Engineer: Which surface does this antibody Fv cover on its target, an Smr domain-containing protein from Alphaproteobacteria?

Target: MDVSQVFDLNGKGAVEALALVEAALQEQRRDEEVKLWFKFDPPQPGGGETLFQPVGRRLRDAIKHGHAVRAMPAQGGGWIVRLAAKVR

Starting Fv: VH: EVKLDETGGGLVQPGRPMKLSCVASGFNLRDFAINWVRQSPEKGLEWVAQIIFFGDSSETYYSDSVKGRFTISRDDSKSSVYLQMNNLRVEDMGIYYCTGFQKYLDYWGQGTSVTVSS VL: DVVMTQTPLSLPVSLGDQASISCRSSQSLLSSLGFNNLRWYLQKPGQSPKVLIYKASNRASGVPDRFSGSGSGTDFTLKISRVEAEDLGVYFCSQDLDDSETFGGGTKLEIK

In silico complex, binder last:
């Protein structure tokens, strides 16, 4: 399954980034699973705020509630998520 | 400096268990997926298991060849990931690497050797 | 699973030669975004693999420009324009299209 859409989150704070993630997760109507890439640079060692954990936690919740099938760290930075099919 | 150090390999008889350790330094394990990859002359490089951290929880994934026998786990206080290998078989023999990803760059440990022999 | 097939298995060379290594995948690695989910690794003797090329043609940081990757879809090539002693070892291709990485069987670059 190929990535159908990329959301570049670089330069955004956690609040704005999570709002974009939420909007993408709530995207309506899809007849099949889709793969999304929430792209951002990897965390810095010993660094402060990072998007990796807050975005990851939201994607874990999506898996727990059946909206996503799987989430994984992206080789190009950030997260890749496979969303479950959604009935119209 | 980002570093992954594997330990725990050695000689083991078929059917017996062994536990591998991977200690990370220079980055926070919680921010990365950590994999075990093994290497043998017969099969080359083969992905074995993955743990993905979601803050204080995690998800684990296994190749079909080890599912039900191997368990990947973590200890955040020691910055460590473990591979518990039960019911080892001769075909599990090889060098086991701990790996992590950062923006198209892989970090690999030096590897720990697992020999399965009677 | 995506199967990765490398040729040759062994590539004897003299220092200064050009070397060419082939990798084929059982499925297209070309993303809808226009890049290929294909990596090249070098494993030097006694060391773990290190990434050389990502996205089929992008050199990793610190990799000399004598290494070049090319190809798209299912057929990929790694070229070394002038082999140096530090280039000897085993080269692997891998795909990262699916949830887990799969690897080619490796190509040993060695002195004639």
């Amino acid at each position: 399954m190929d990535v159908s859409q990329v959301f570049d989150l670089n330069g955004k704070g956690a609040v704005e980034a999570l709002a974009l993630v939420e909007a993408a997760l709530q995207e309506q109507r899809r007849d099949e699973e889709v793969k999304l890439w929430f792209k951002f640079d990897p965390p810095q060692p010993g660094g402060g705020e990072t998007l990796f954990q807050p975005v990851g936690r939201r994607l874990r919740d999506a898996i727990k509630h059946g909206h996503a099938v799987r989430a994984m760290p992206a080789q190009g930075g950030g997260w890749i998520v496979r969303l479950a099919a959604k009935v119209r | 400096e980002v570093k992954l150090d594997e330990t725990g390999g050695g000689l083991v008889q078929p059917g017996r268990p062994m536990k591998l350790s991977c200690v990370a330094s220079g980055f926070n394990l919680r921010d990365f997926a950590i994999n075990w990859v093994r290497q043998s002359p017969e099969k080359g490089l083969e992905w074995v298991a993955q743990i993905i951290f979601f803050g204080d929880s995690s998800e684990t994934y296994y190749s079909d060849s080890v599912k039900g026998r191997f368990t990947i786990s973590r200890d955040d206080s020691k910055s460590s990931v473990y591979l518990q290998m039960n019911n080892l078989r001769v075909e599990d023999m090889g060098i086991y690497y701990c790996t992590g990803f950062q923006k198209y760059l892989d970090y690999w440990g030096q590897g720990t050797s697992v020999t399965v022999s009677s | 699973d995506v199967v990765m097939t490398q040729t040759p298995l062994s590539l004897p060379v003299s220092l200064g030669d050009q070397a060419s290594i082939s990798c084929r995948s059982s499925q297209s690695l070309l993303s809808s975004l226009g890049f290929n989910n294909l990596r090249w690794y070098l494993q030097k003797p006694g060391q773990s693999p290190k990434v050389l090329i990502y996205k089929a043609s992008n050199r990793a940081s610190g990799v000399p420009d004598r290494f070049s990757g090319s190809g798209s879809g299912t057929d990929f090539t790694l070229k070394i324009s002038r082999v140096e002693a530090e280039d000897l070892g085993v080269y692997f291709c891998s795909q990262d299209l699916d949830d887990s990485e799969t690897f080619g069987g490796g190509t040993k670059l060695e002195i004639k």

Analyst: It covers a helix bearing target R60, strands bearing R70 and W79, loops around P43 and Q75, and the N-terminus. Numbering runs sequentially along each chain, with no antibody scheme. All structures and binding effects here are computed, so they may be mistaken.

Engineer: What do the replacements heavy S57E and F101Y do?

Analyst: This candidate scores above the start and becomes the running best. In CDR-H2, heavy S57 only grazes target R60, while glutamate forms a salt bridge, a plausible source of the gain. Either ring at heavy 101 rests against target Q75.

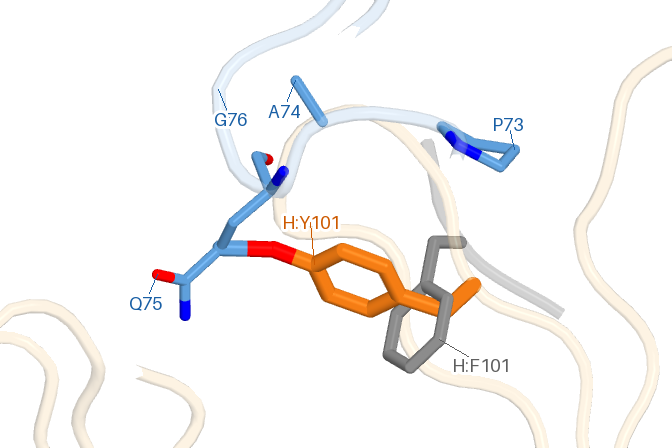
Heavy F101Y near target P73 and Q75, with the old side chain gray, the new orange and target residues blue. The close-ups each come from a single predicted structure, whose polar contacts are dashed; the discussion ignores those that don't recur across predictions.

Engineer: And heavy F53R with light D98P?

Analyst: Predicted binding is much weaker, with no reliable placement on the target. Heavy F53 only brushes target W79 and light D98 has no lasting contact, so contacts don't explain it. Proline might distort CDR-L3.

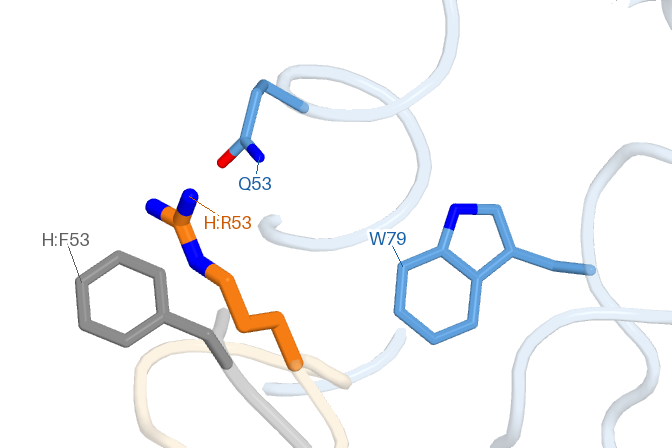
Heavy F53R, overlaid on the earlier pose, near target Q53 and W79.

Engineer: What about heavy D31W and K103N?

Analyst: They are predicted to stabilize the complex, giving a new running best. In CDR-H1, heavy D31 touches target P43; tryptophan spreads across P43, Q44 and P45, and proline rings suit an aromatic face. Heavy N103 gives up lysine's salt bridge to target D41 but keeps the backbone hydrogen bond to Q75.

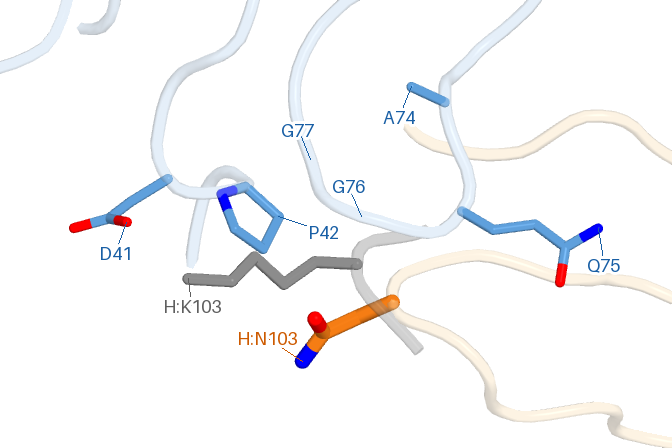
Heavy K103N near target D41, P42 and Q75.

Engineer: How do light S32D and L33W fare?

Analyst: They score far below the running best, and the pose is uncertain. In CDR-L1, light S32 hydrogen-bonds to target D2 and V3, and light L33 lies against target V6 and W37. Aspartate may repel target D2, or tryptophan may be too bulky.

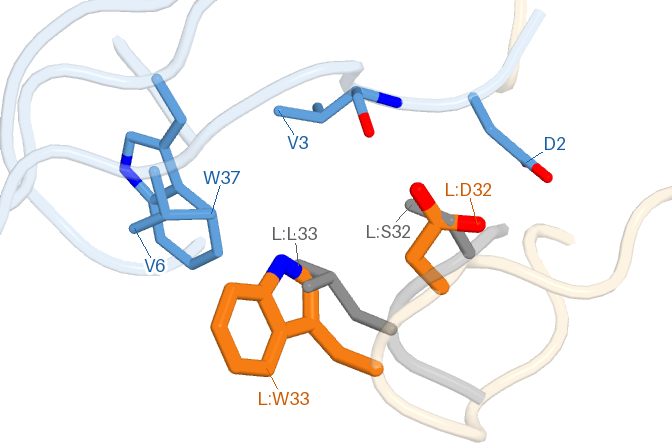
Light S32D and L33W near target D2, V3, V6 and W37.

Engineer: Heavy E57Y with Y104E?

Analyst: The pair is predicted to be strongly deleterious. Tyrosine at heavy 57 touches target R60 but cannot replace glutamate's salt bridges to R60 and K64. In CDR-H3, heavy E104 still meets target Q75 and G76, but the backbone hydrogen bond to Q75 goes. Either loss could matter.

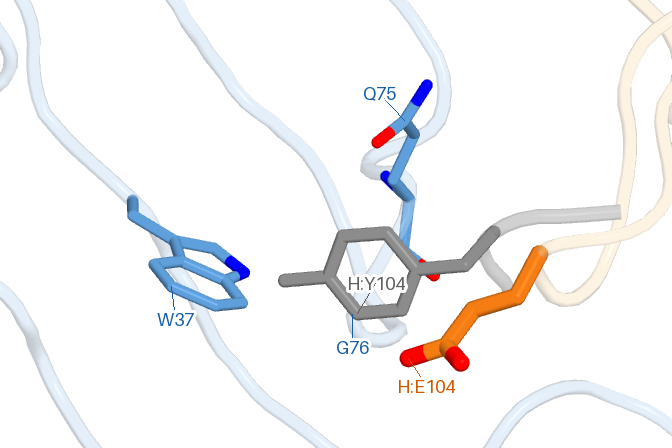
Heavy Y104E near target W37, Q75 and G76.

Engineer: And heavy E59V with Y104N?

Analyst: Predicted binding is far weaker. Valine at heavy 59 stays against target R60 without the salt bridge. Heavy N104 keeps the backbone bond to target Q75 but loses tyrosine's packing on Q75 and G76, suggesting that bond alone is not enough.

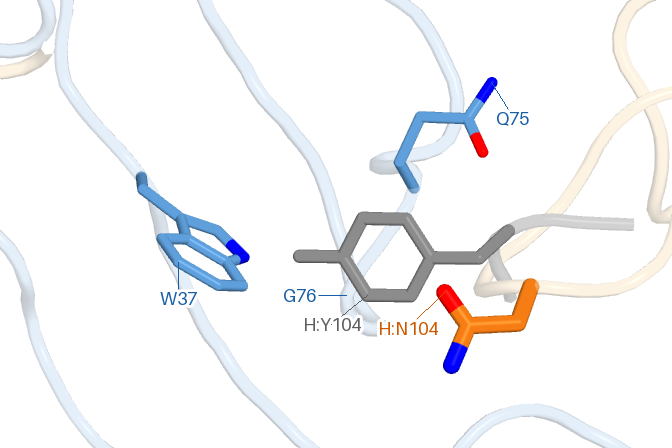
Heavy Y104N near target W37, Q75 and G76.

Engineer: What happens with heavy Y101E and light D99Q?

Analyst: They are predicted to destabilize the complex greatly. Heavy E101 adds a hydrogen bond to target Q75. In CDR-L3, however, light D99 pairs with target R70 and R82, while neutral glutamine retains only contact with M72. The missing charge is a likely cause.

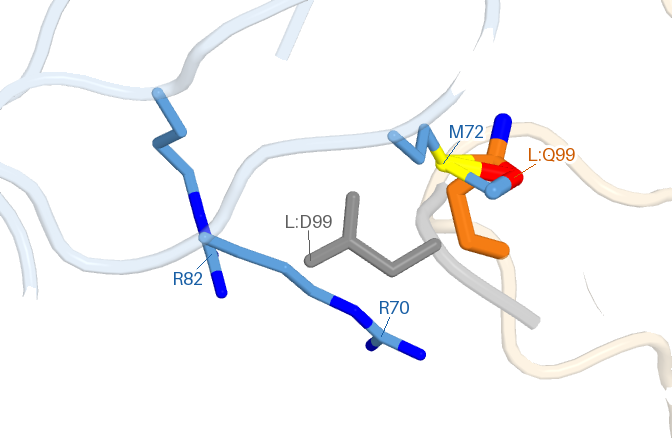
Light D99Q near target R70, M72 and R82.

Engineer: Suppose light D99Q comes with heavy F54L?

Analyst: That scores far below the running best, with no dependable pose. Heavy F54 nestles among target G56, R60, A71 and W79, a site leucine may fill poorly. The simultaneous loss of light D99 leaves the blame unclear.

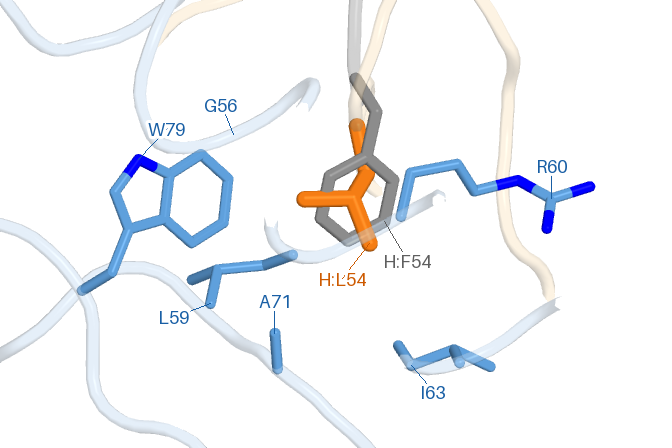
Heavy F54L near target G56, R60, A71 and W79.

Engineer: Heavy F32L and E59T?

Analyst: Predicted binding is much weaker. Either residue at heavy 32 just skims target P73. Heavy T59 touches target I63 instead of pairing with R60, and heavy N103 and Y104 lose their backbone bonds to target Q75. As with valine, removing the acid at heavy 59 appears costly.

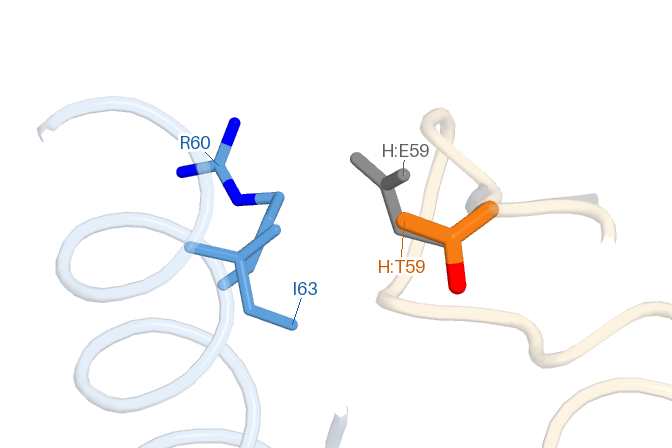
Heavy E59T near target R60 and I63.

Engineer: What about light S32R and D99V?

Analyst: The combination is predicted to be highly deleterious. Light R32 lies against target D2 and S4 but loses serine's side-chain hydrogen bonds. Light V99 cannot pair with target R70 or R82, and a new bridge from light D98 to target R82 apparently fails to compensate.

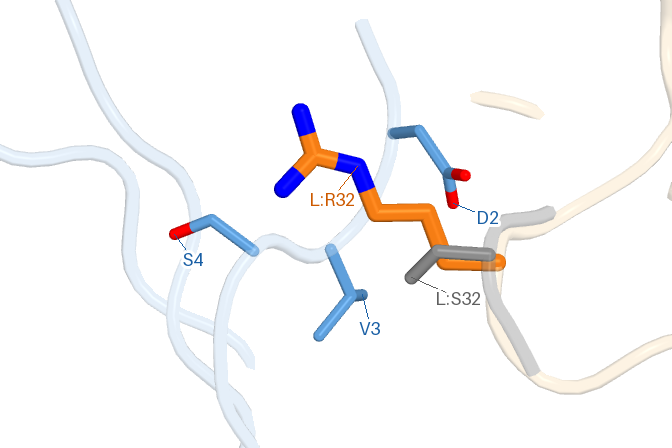
Light S32R near target D2, V3 and S4.

Engineer: And heavy F53M with light S31Y?

Analyst: This candidate scores below the running best. Light S31 hardly reaches target D2, whereas tyrosine settles against V3, W37 and I80. But heavy M53 loses the faint contact with target W79, and heavy W31 shifts from target P43 and Q44 toward the helix. That rearrangement may outweigh the added packing.

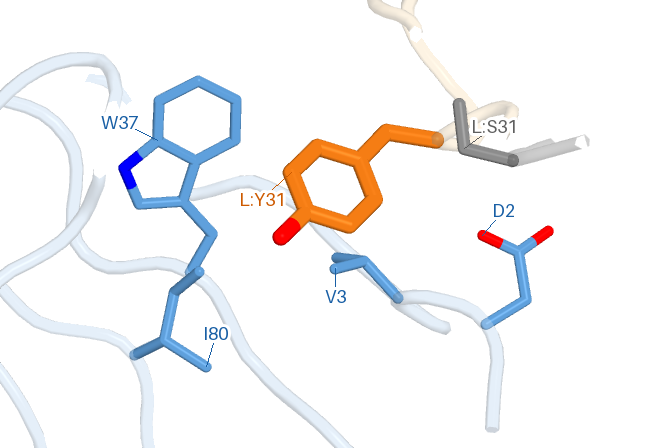
Light S31Y near target V3, W37 and I80.

Engineer: Heavy R30K with N103A?

Analyst: They are predicted to be about neutral, so the running best stays. Heavy 30 remains at the margin, near target F52. Heavy A103 loses contact with target P42 but keeps the backbone bond to Q75, suggesting this side chain contributes little.

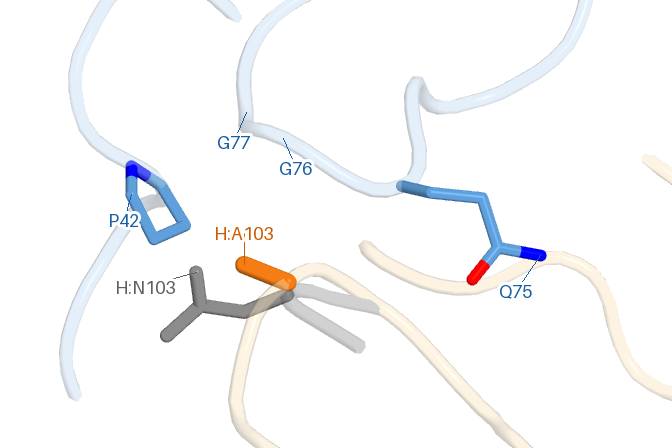
Heavy N103A near target P42 and Q75.

Engineer: How about heavy I52Y and Q102V?

Analyst: They are predicted to destabilize the complex severely. Heavy Y52 keeps isoleucine's contacts with target M72, P73 and W79 and adds a hydrogen bond to the A71 backbone. Heavy V102 still touches target P42. These contacts don't explain the drop, though heavy E57 loses its bridge to target K64, perhaps because the larger ring displaces CDR-H2.

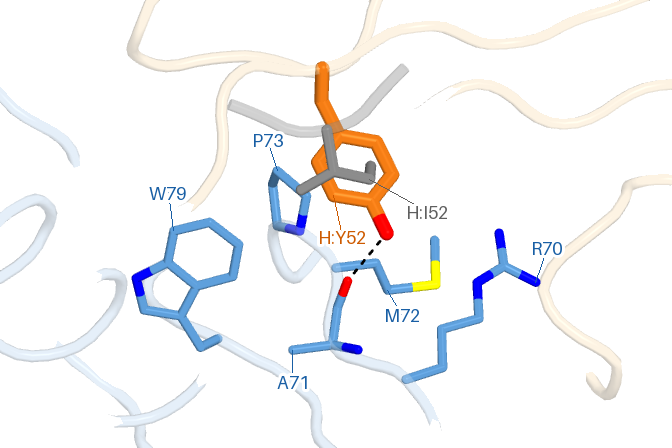
Heavy I52Y near target A71, M72, P73 and W79.

Engineer: Heavy F54G and Y104D?

Analyst: Predicted binding is far weaker, and no trustworthy pose emerges. Glycine removes the ring beside target R60 and W79, and aspartate removes the one against Q75 and G76. Both sites probably lose useful packing.

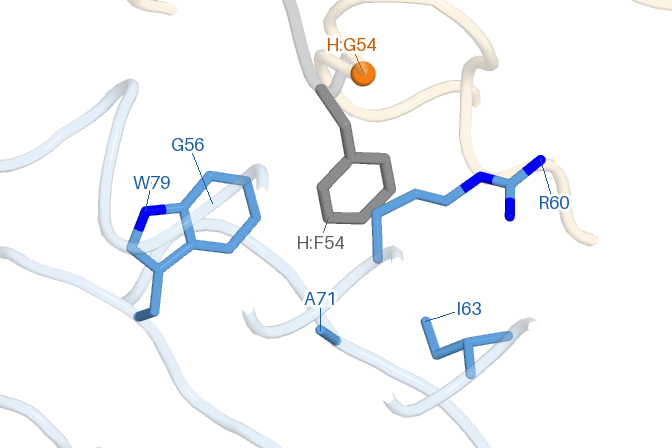
Heavy F54G, overlaid on the earlier pose, near target R60, A71 and W79.

Engineer: What do heavy W31D and Y104F give?

Analyst: They score below the running best. Heavy D31 hydrogen-bonds to target Q53 but gives up Q44 and P45, which plausibly hurts. Heavy F104 preserves the packing on target Q75 and G76, yet its backbone bond to Q75 disappears, so the hydroxyl might help position the loop.

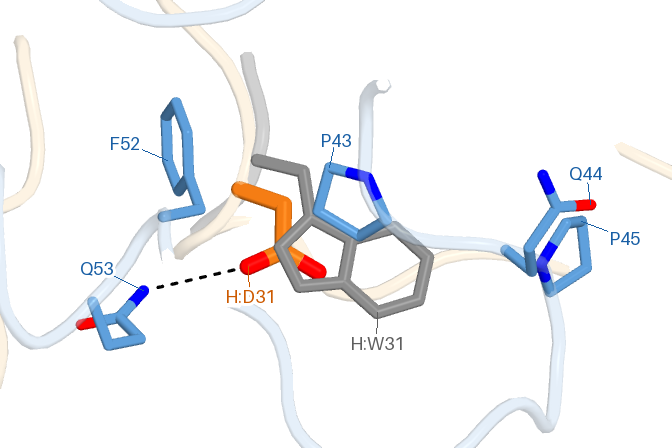
Heavy W31D near target P43, Q44, P45 and Q53.

Engineer: And light S32M with S100H?

Analyst: The pair is predicted to be beneficial and becomes the running best. Light M32 keeps only the backbone hydrogen bond to target D2, and neither residue at light 100 makes steady contact. Light R39 takes over from light D96 in bonding to target Q75. Any benefit may be indirect, since the replaced residues' contacts don't explain it.

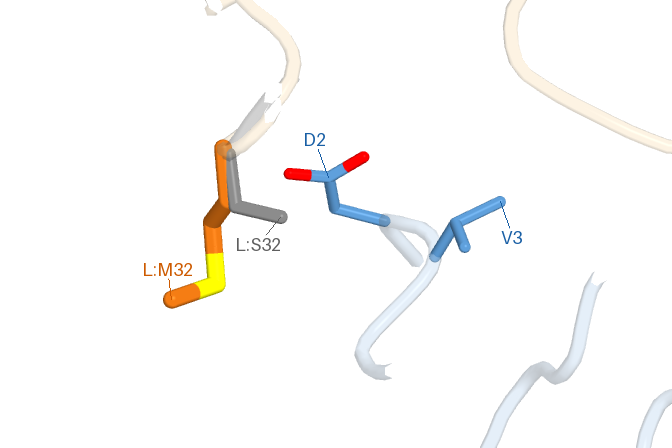
Light S32M near target D2 and V3.

Engineer: Heavy W31N with light D99A?

Analyst: Predicted binding is much weaker. Heavy N31 hydrogen-bonds to target Q53 but, like aspartate, leaves Q44 and P45 uncovered. Light A99 loses the salt bridges to target R70 and R82. Both changes probably contribute.

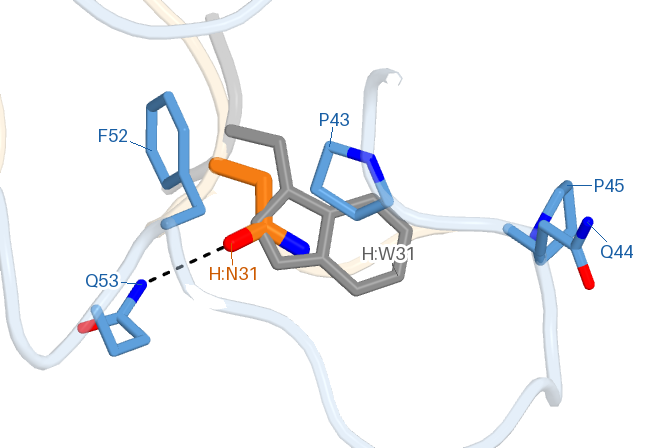
Heavy W31N near target P43, Q44, P45 and Q53.

Engineer: Which design comes out best?

Analyst: The one carrying heavy D31W, S57E, F101Y and K103N with light S32M and S100H. It scores far above the start, with a confidently modelled interface.

Final Fv: VH: EVKLDETGGGLVQPGRPMKLSCVASGFNLRWFAINWVRQSPEKGLEWVAQIIFFGDESETYYSDSVKGRFTISRDDSKSSVYLQMNNLRVEDMGIYYCTGYQNYLDYWGQGTSVTVSS VL: DVVMTQTPLSLPVSLGDQASISCRSSQSLLSMLGFNNLRWYLQKPGQSPKVLIYKASNRASGVPDRFSGSGSGTDFTLKISRVEAEDLGVYFCSQDLDDHETFGGGTKLEIK

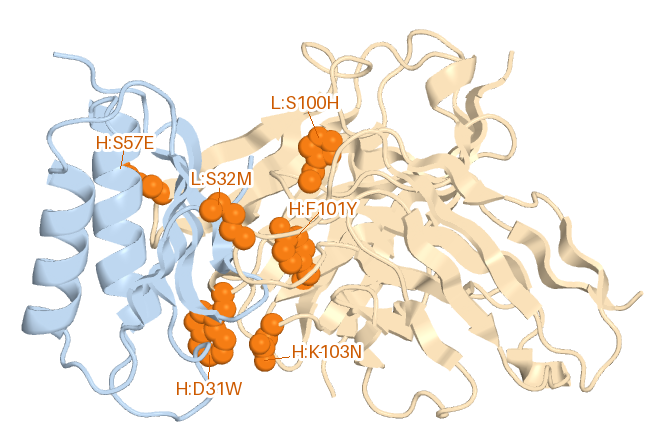
The whole final complex, target pale blue and binder pale orange, with side chains that differ from the start as orange spheres.

Engineer: So what does this target want from a binder?

Analyst: Replacements came in pairs, so individual roles are inferred. The predictions favor acids facing its arginines: heavy E57 and E59 at target R60, and light D99 at target R70 and R82. They favor aromatic rings on its packing surfaces: heavy W31 over target P43 to P45, heavy F54 between target R60 and W79, and heavy Y104 against target Q75 and G76, with CDR-H3 backbone bonds to Q75.

Heavy 30 and 103 appear tolerant, and methionine suits light 32 better than the charged residues tried. The predictions argue against neutralizing those acids or shrinking those rings, and more tentatively against extra bulk at heavy 52 or light 33, proline at light 98, and replacing heavy F53.